Mutating an antibody Fv against ribosomal protein uS17c

The target is small ribosomal subunit protein uS17c, or possibly one domain of it: MRQNFVGMVVSNAMEKTVKVKVIRQKLHPIVLKTMKTHKNYLAHDENQLCALGDVVRIEACRPLSKHKKFSVAEIVQSKKV

The starting Fv, numbered sequentially along each chain: VH: QVQLQESGPGLVAPSQSLSITCTVSGFSLTIYNVNWVRQPPGKGLEWLGMIYADDDTRYNSALKSRLSISKDNSKSQVFLKMNSLHTDDTARYYCARSSGSYLAYWGQGTTLTVSS VL: DIVLTQSPASLSASVGETVTITCRASGNIGNRLAWYQQKQGKSPQLLVYYAKVLADGVPSRFSGSGSGTQYSLKINSLQPEDFGSYYCQHYYVTPYTFGGGTKLEIK

Backbone model:
């Protein structure tokens, strides 16, 4: 079962690697309000197509390095032109 | 599984209006953009316009005055409206979901005939 | 608006031949070019995006090339299933536009 997430590219400075910010919402058990959390993932971008601010879907893959266990499955949204 | 399906009136008289619905499944309209493309019989593809996840729209320059694209995210439906139909508007009409900005997923299309 | 001029408009070739279809843009489109295949009576299917990247499931005998204003789709060793119509499309700036198409027929 492959995990996948949708998030925003917040860095593309690394070769064939993007940093993707994934925001999650969950109900806080004490405050009883929906709270936002986030986690950054490194994702492989073989063709270097991702730009800052792109919304992408990433999928779990065979680990490519210690911290790179995801790849970019698709660019969901590009910036408007 | 991503799917798009167009439905429309089939036959419409000149000067009337067209309304075509694209019903989507397997993805959220709050995340992905949807495009409209048409193809007259025996002719090529013509981009009509698109609606972004945030409801912003873009239109074909030549048709902009007659086109309107809207959607209902909760019903997973995108709507194409075209006014003042001519016989030249006879075509197969497709909706397509972008991946990024290119058209990775297409509906089967629905035929519109504009005839007296 | 950016105009895409596709050539040839039609092409006859035999199974096993190699063919090349070209697409010229009226302005620089920065490799924001896609190629679609459309078989008779069917919806278009994406073959290539970003000028050179094959879509999932597309055979390696297809390849895209080019930059700036000049782009090509090459089909090596034609197979019977490759006959149909081919369209280029840019997505550099709205409005997006398609080329006029190329009909590829078996000789």
């Amino acid at each position: 079962m492959r995990q996948n997430f949708v998030g925003m590219v917040v860095s593309n400075a690394m070769e064939k690697t993007v940093k993707v910010k994934v925001i999650r919402q969950k109900l806080h058990p004490i405050v009883l309000k929906t709270m936002k959390t986030h986690k950054n993932y490194l994702a492989h971008d073989e063709n270097q197509l991702c730009a800052l601010g792109d919304v992408v879907r990433i999928e779990a893959c065979r680990p490519l390095s210690k911290h790179k266990k995801f790849s970019v499955a698709e660019i969901v949204q590009s910036k408007k032109v | 599984q991503v799917q798009l399906q167009e439905s429309g009136p089939g036959l419409v008289a000149p000067s009337q209006s067209l309304s075509i619905t694209c019903t989507v499944s397997g993805f959220s309209l709050t995340i992905y953009n949807v495009n409209w493309v048409r193809q007259p019989p025996g002719k090529g593809l013509e981009w009509l316009g698109m609606i972004y996840a945030d409801d912003d729209t873009r239109y074909n320059s030549a048709l902009k005055s007659r086109l309107s694209i809207s959607k209902d995210n909760s019903k997973s439906q995108v709507f194409l409206k075209m006014n003042s139909l001519h016989t030249d508007d006879t075509a197969r009409y497709y909706c397509a979901r972008s991946s990024g900005s290119y058209l990775a997923y297409w509906g089967q299309g629905t035929t519109l005939t504009v005839s007296s | 608006d950016i105009v895409l001029t596709q050539s040839p408009a039609s092409l006859s070739a035999s199974v096993g031949e190699t063919v090349t279809i070209t697409c010229r843009a009226s302005g620089n489109i920065g490799n924001r070019l896609a190629w679609y295949q459309q078989k008779q009576g069917k919806s278009p299917q994406l073959l290539v995006y970003y000028a050179k990247v094959l879509a999932d499931g597309v055979p390696s005998r297809f390849s895209g090339s080019g930059s700036g204003t000049q782009y090509s789709l090459k089909i090596n060793s034609l197979q019977p299933e490759d006959f149909g119509s081919y369209y280029c499309q840019h997505y550099y700036v709205t409005p997006y536009t398609f080329g006029g198409g190329t009909k590829l027929e078996i000789k």

Every structure and outcome below is a computed prediction, not a laboratory measurement.

The first mutant is heavy-chain Y32A + light-chain Y50M, and predicted binding worsens sharply. Originally, heavy-chain Tyr32 hydrogen-bonds to target Glu74 and rests against it and Val76, while light-chain Tyr50 covers target Leu49. The mutant cannot be placed reliably on the target. Either lost tyrosine could be responsible, and the starting design remains the baseline.

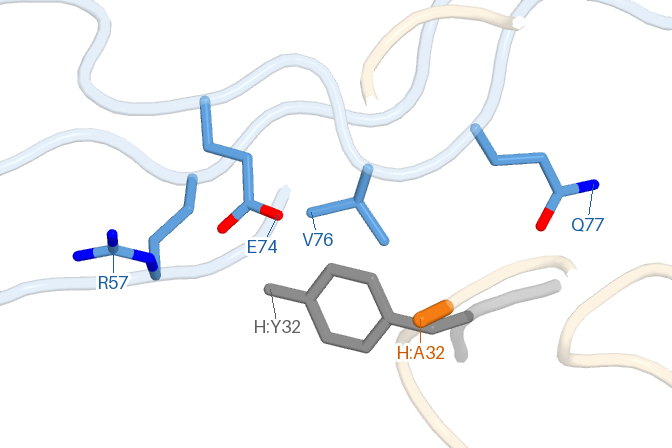
Heavy-chain Y32A, with the old side chain gray, the new one orange, and target Arg57, Glu74, Val76 and Gln77 blue. Only one of the repeated predictions is pictured each time, with dashes for its possible hydrogen bonds; the description keeps to bonds found in a majority of the models.

Swap in heavy-chain Y52L + D54S and the antibody is predicted to bind much like the baseline. Tyr52's packing against target Lys80 disappears, as do the salt bridges from heavy-chain Asp54 and Asp56 to that lysine. New contacts may compensate: Leu52 meets target Val81, and light-chain Tyr92 meets Lys80. Neither mutation is kept.

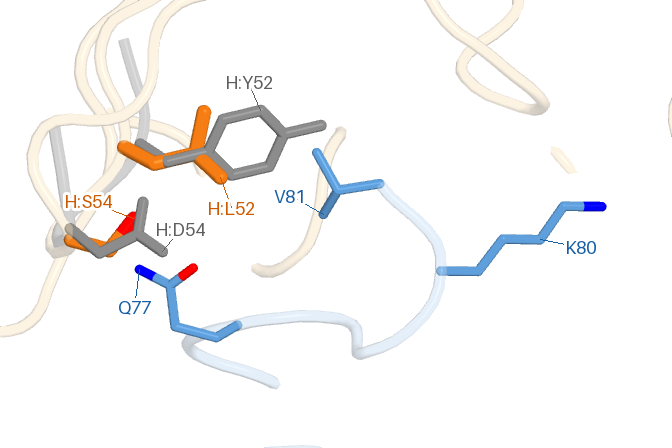
Heavy-chain Y52L + D54S beside target Gln77, Lys80 and Val81.

Light-chain T94S yields modelled binding equivalent to the baseline's. Threonine and serine both only graze target Val81, so the missing methyl group probably has little to do here. Thr94 stays.

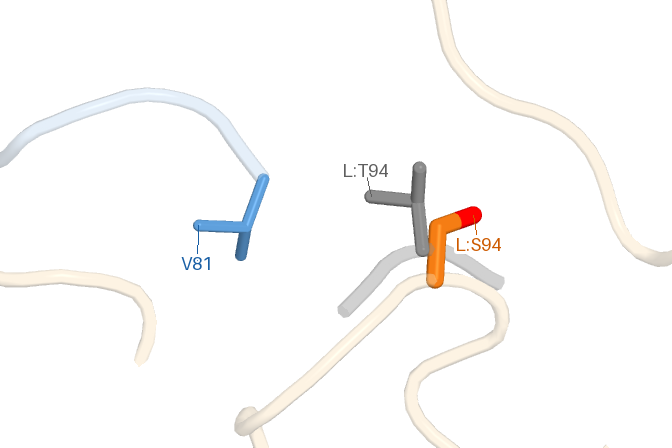
Light-chain T94S beside target Val81.

For heavy-chain S101W, predicted binding is steady. Ser101 hardly reaches target Ser78, whereas tryptophan hydrogen-bonds to it and lies against both it and Ile75. The contacts do not explain why these additions bring no gain, and the baseline is unchanged.

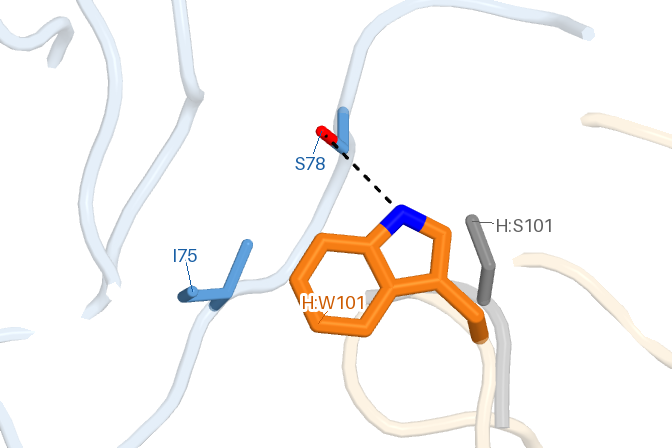
Heavy-chain S101W with target Ile75 and Ser78.

With heavy-chain Y52D, computed binding worsens greatly. The ring that lay against target Lys80 is gone, and no dependable bound structure emerges. An acid near a lysine might look attractive, but leucine's acceptability here, alongside D54S, suggests that this spot needs nonpolar surface. Tyr52 stays.

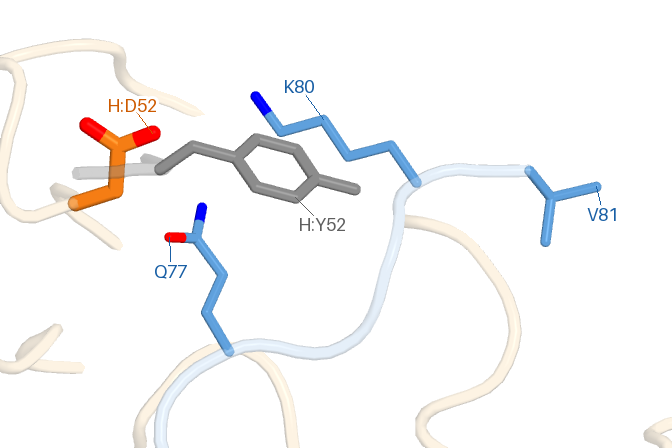
Heavy-chain Y52D with target Gln77, Lys80 and Val81.

Swap in heavy-chain A53W and the antibody ends up a stronger predicted binder. Alanine only brushes target Gln77, while the broad indole ring packs against it. Target Val81 also gains a hydrogen bond to its backbone from heavy-chain Tyr52, plus packing from light-chain Thr94 and Tyr96. Filling one gap may help seat the target's whole tail. This mutant becomes the baseline.

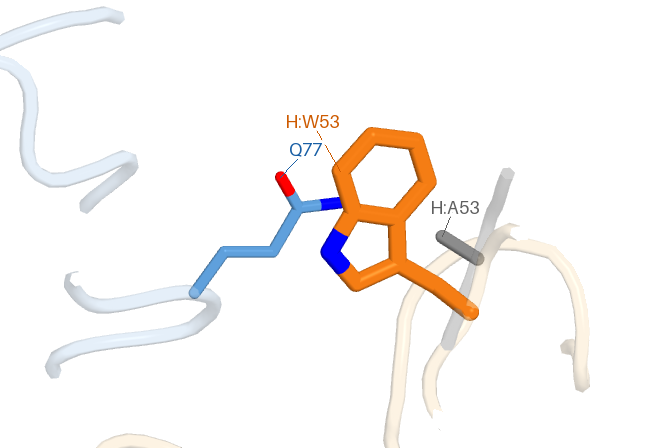
Heavy-chain A53W beside target Gln77.

Heavy-chain I31L + S101Q, applied to this baseline, yields a tighter predicted binder. Leu31 keeps the backbone hydrogen bond that isoleucine made to target Gln77. Gln101 reaches farther than serine, turning a glancing contact into hydrogen bonds with target Ser78 and the backbone of Lys79. This comparison cannot divide the credit, and both mutations carry forward.

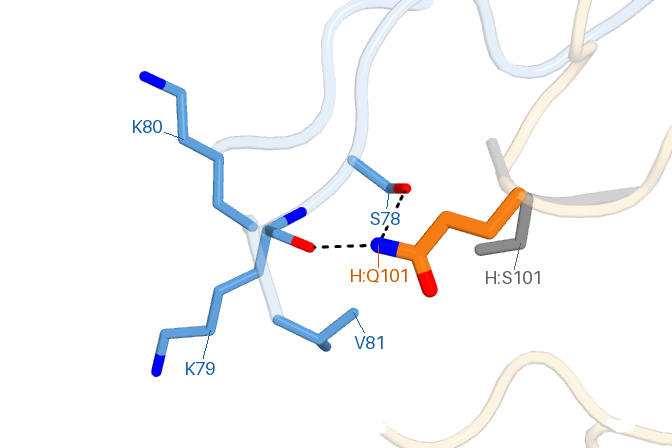
Heavy-chain S101Q with target Ser78, Lys79, Lys80 and Val81.

For light-chain Y50F, expected binding is about level. Phenylalanine sits against target Leu49 as tyrosine does, suggesting that this hydrophobic contact has no need for the hydroxyl. The baseline keeps Tyr50.

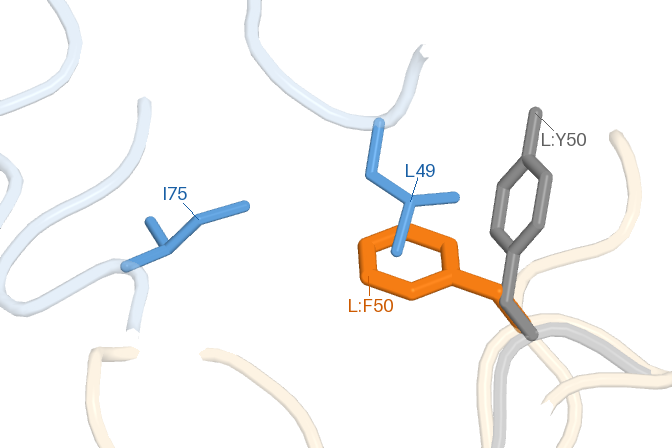
Light-chain Y50F with target Leu49 and Ile75.

Next comes heavy-chain G100F, and predicted binding falls steeply. Gly100 hydrogen-bonds to target Ile75, backbone to backbone, an approach that probably leaves little room for a side chain. With phenylalanine there, the complex has no trustworthy arrangement, so crowding remains an inference. Glycine stays.

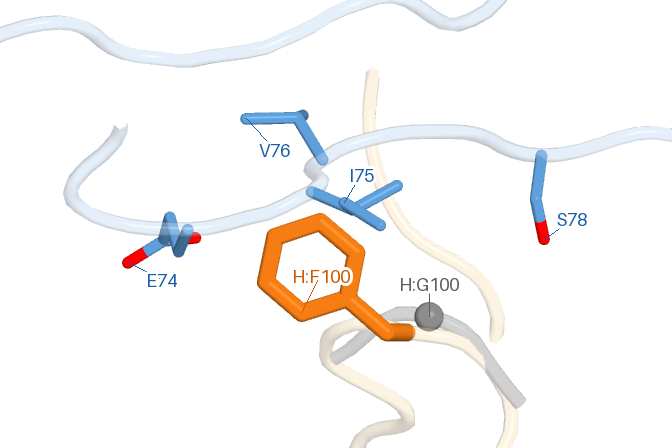
Heavy-chain G100F laid onto the earlier design's pose, with target Glu74, Ile75, Val76 and Ser78.

Put in heavy-chain Q101L and the modelled antibody ends up binding more strongly. Glutamine's hydrogen bonds to target Ser78 and Lys79 give way to leucine packing against Ser78 and Val81. Polar groups must shed water to bond at an interface, so nonpolar contact may be the better bargain. Reaching Val81 could also be what separates leucine from the earlier tryptophan. Leu101 joins the baseline.

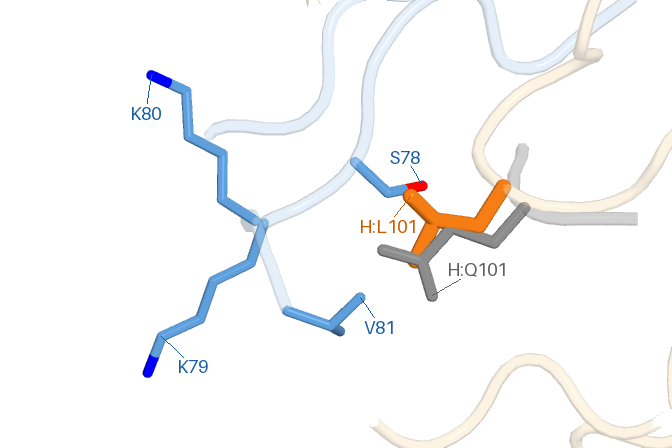
Heavy-chain Q101L with target Ser78, Lys79, Lys80 and Val81.

Heavy-chain L31I, a return to the starting residue, yields a looser predicted binder. Both isomers hydrogen-bond to target Gln77 through their backbone, so the contacts offer no explanation. The result does show that Leu31 contributes in its own right in this baseline, and it stays.

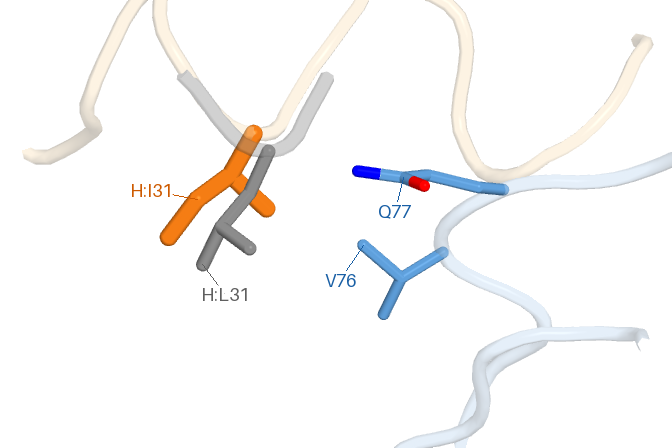
Heavy-chain L31I beside target Val76 and Gln77.

For heavy-chain S99N, computed binding is much lower. Ser99 nestles against target Glu74 and hydrogen-bonds to it. Asparagine instead bonds to the backbone of target Ile75, contacts Ile75 and Val76, and pairs its own backbone with that of Ser78. Meanwhile, heavy-chain Gly100 loses its bond to Ile75, and heavy-chain Leu101 leaves target Val81. The larger residue seems to rearrange the loop at a cost its new contacts cannot repay. It is discarded.

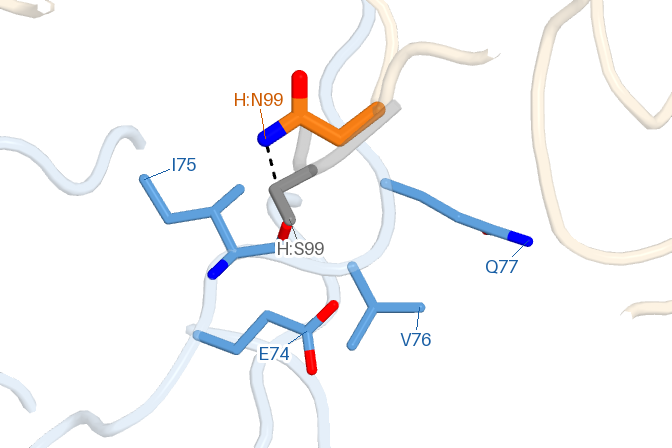
Heavy-chain S99N with target Glu74, Ile75, Val76 and Gln77.

With light-chain T94L, predicted binding worsens. By now, Thr94 both touches target Val81 and hydrogen-bonds to its backbone. Leucine preserves only the packing, while heavy-chain Ser99 and Leu101 lose their packing against target Glu74 and Val81, respectively. A useful hydroxyl would fit both this result and the earlier tolerance of serine. Thr94 is retained.

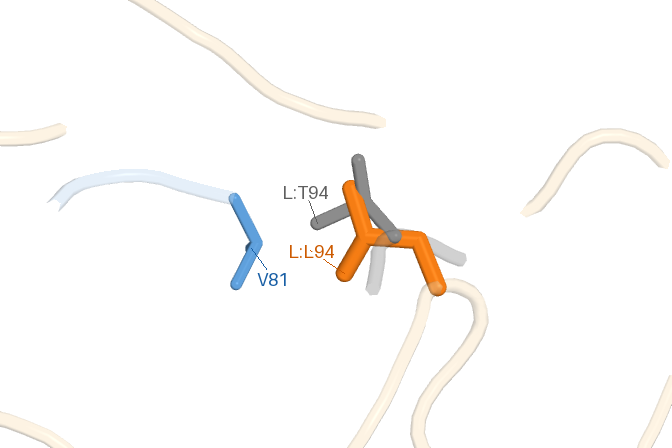
Light-chain T94L beside target Val81.

Swap in heavy-chain Y32R + S99I and the antibody is predicted to end up a far weaker binder. Tyr32 and Ser99 each offer target Glu74 a hydrogen bond and close packing, and without them no reliable complex is found. Arginine could in principle pair with glutamate, but it does not rescue this combination. The two effects cannot be separated, and neither mutation is kept.

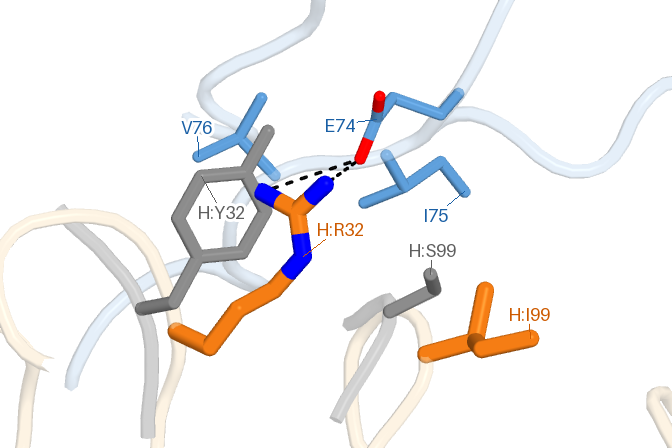
Heavy-chain Y32R + S99I with target Glu74, Ile75 and Val76.

Heavy-chain L101D + light-chain V93R yields looser modelled binding. Asp101 hydrogen-bonds to target Ser78 but gives up leucine's packing against Ser78 and Val81, and heavy-chain Tyr52 loses its bond to the Val81 backbone. Light-chain residue 93 only skims Val81 either way. Lost nonpolar contact is a plausible cause, though the arginine may contribute. The baseline stands.

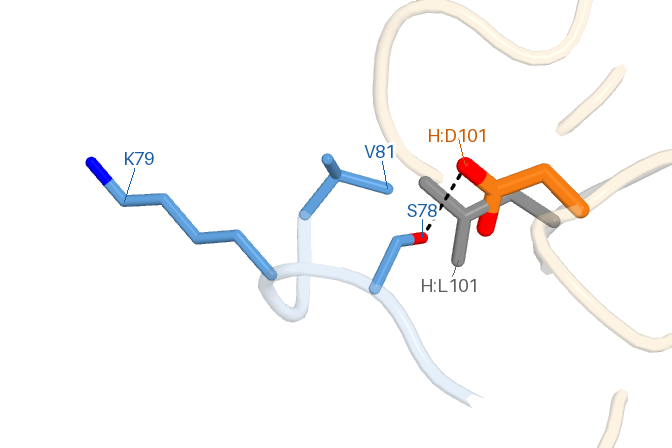
Heavy-chain L101D with target Ser78, Lys79 and Val81.

For heavy-chain W53M + G100S, predicted binding is far lower. In the baseline, Trp53 lies against target Gln77 and Lys80, and Gly100 pairs with the backbone of target Ile75 and Val76. The mutant docks differently: Met53 touches Val76, while Ser100 hydrogen-bonds to target Glu74 and Ile75 and packs against the latter. Either mutation could drive the shift, and both are dropped.

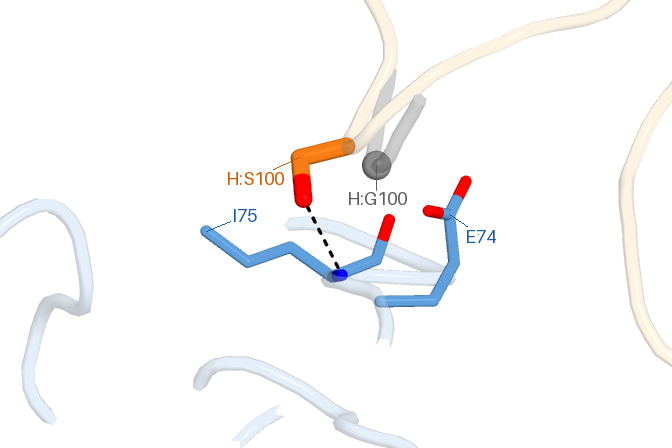
Heavy-chain G100S, with the old binder laid onto the new pose beside target Glu74 and Ile75.

The best design carries heavy-chain I31L + A53W + S101L and is predicted to bind far better than the start, with a confidently modelled interface: VH: QVQLQESGPGLVAPSQSLSITCTVSGFSLTLYNVNWVRQPPGKGLEWLGMIYWDDDTRYNSALKSRLSISKDNSKSQVFLKMNSLHTDDTARYYCARSSGLYLAYWGQGTTLTVSS VL: DIVLTQSPASLSASVGETVTITCRASGNIGNRLAWYQQKQGKSPQLLVYYAKVLADGVPSRFSGSGSGTQYSLKINSLQPEDFGSYYCQHYYVTPYTFGGGTKLEIK

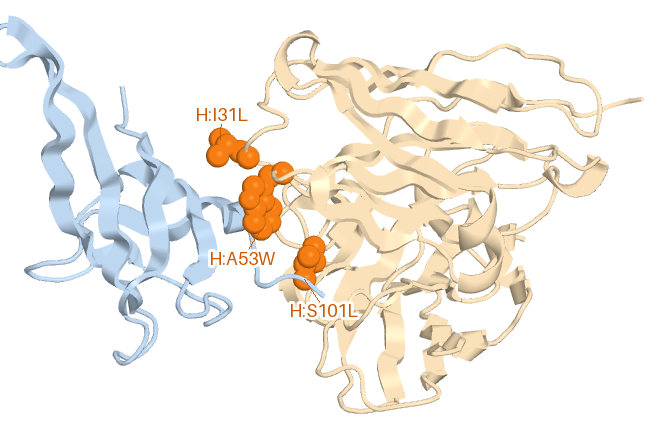
The final complex, with the target pale blue, the binder pale orange and side chains that differ from the start as orange spheres.

The predictions favor a binder that grips the target's strand from Glu74 to Gln77 and the tail running on to Val81. Along the strand, heavy-chain Tyr32 and Ser99 offer Glu74 their hydroxyls, heavy-chain Arg97 supplies a salt bridge, and heavy-chain Gly100 lets the two backbones pair. Target Gln77 is best served by a large aromatic at heavy-chain position 53 and leucine rather than isoleucine at 31.

At the tail, target Lys80 meets heavy-chain Tyr52, Trp53, Asp54 and Asp56, although its salt bridges appear replaceable by packing. Target Val81 favors nonpolar company from heavy-chain Leu101 and light-chain Tyr96, with hydrogen bonds to its backbone from heavy-chain Tyr52 and Arg58 and light-chain Thr94. Elsewhere, target Leu49 takes the rings of light-chain Tyr49 and Tyr50, with phenylalanine serving about as well at 50, and target Asn47 rests against light-chain Val53.

The predictions argue against enlarging heavy-chain residues 99 and 100, putting aspartate at heavy-chain 52, or trading light-chain Thr94 for leucine. Less certainly, because the evidence comes from paired mutations, they also discourage replacing heavy-chain Tyr32 or Trp53, or putting an acid at heavy-chain 101.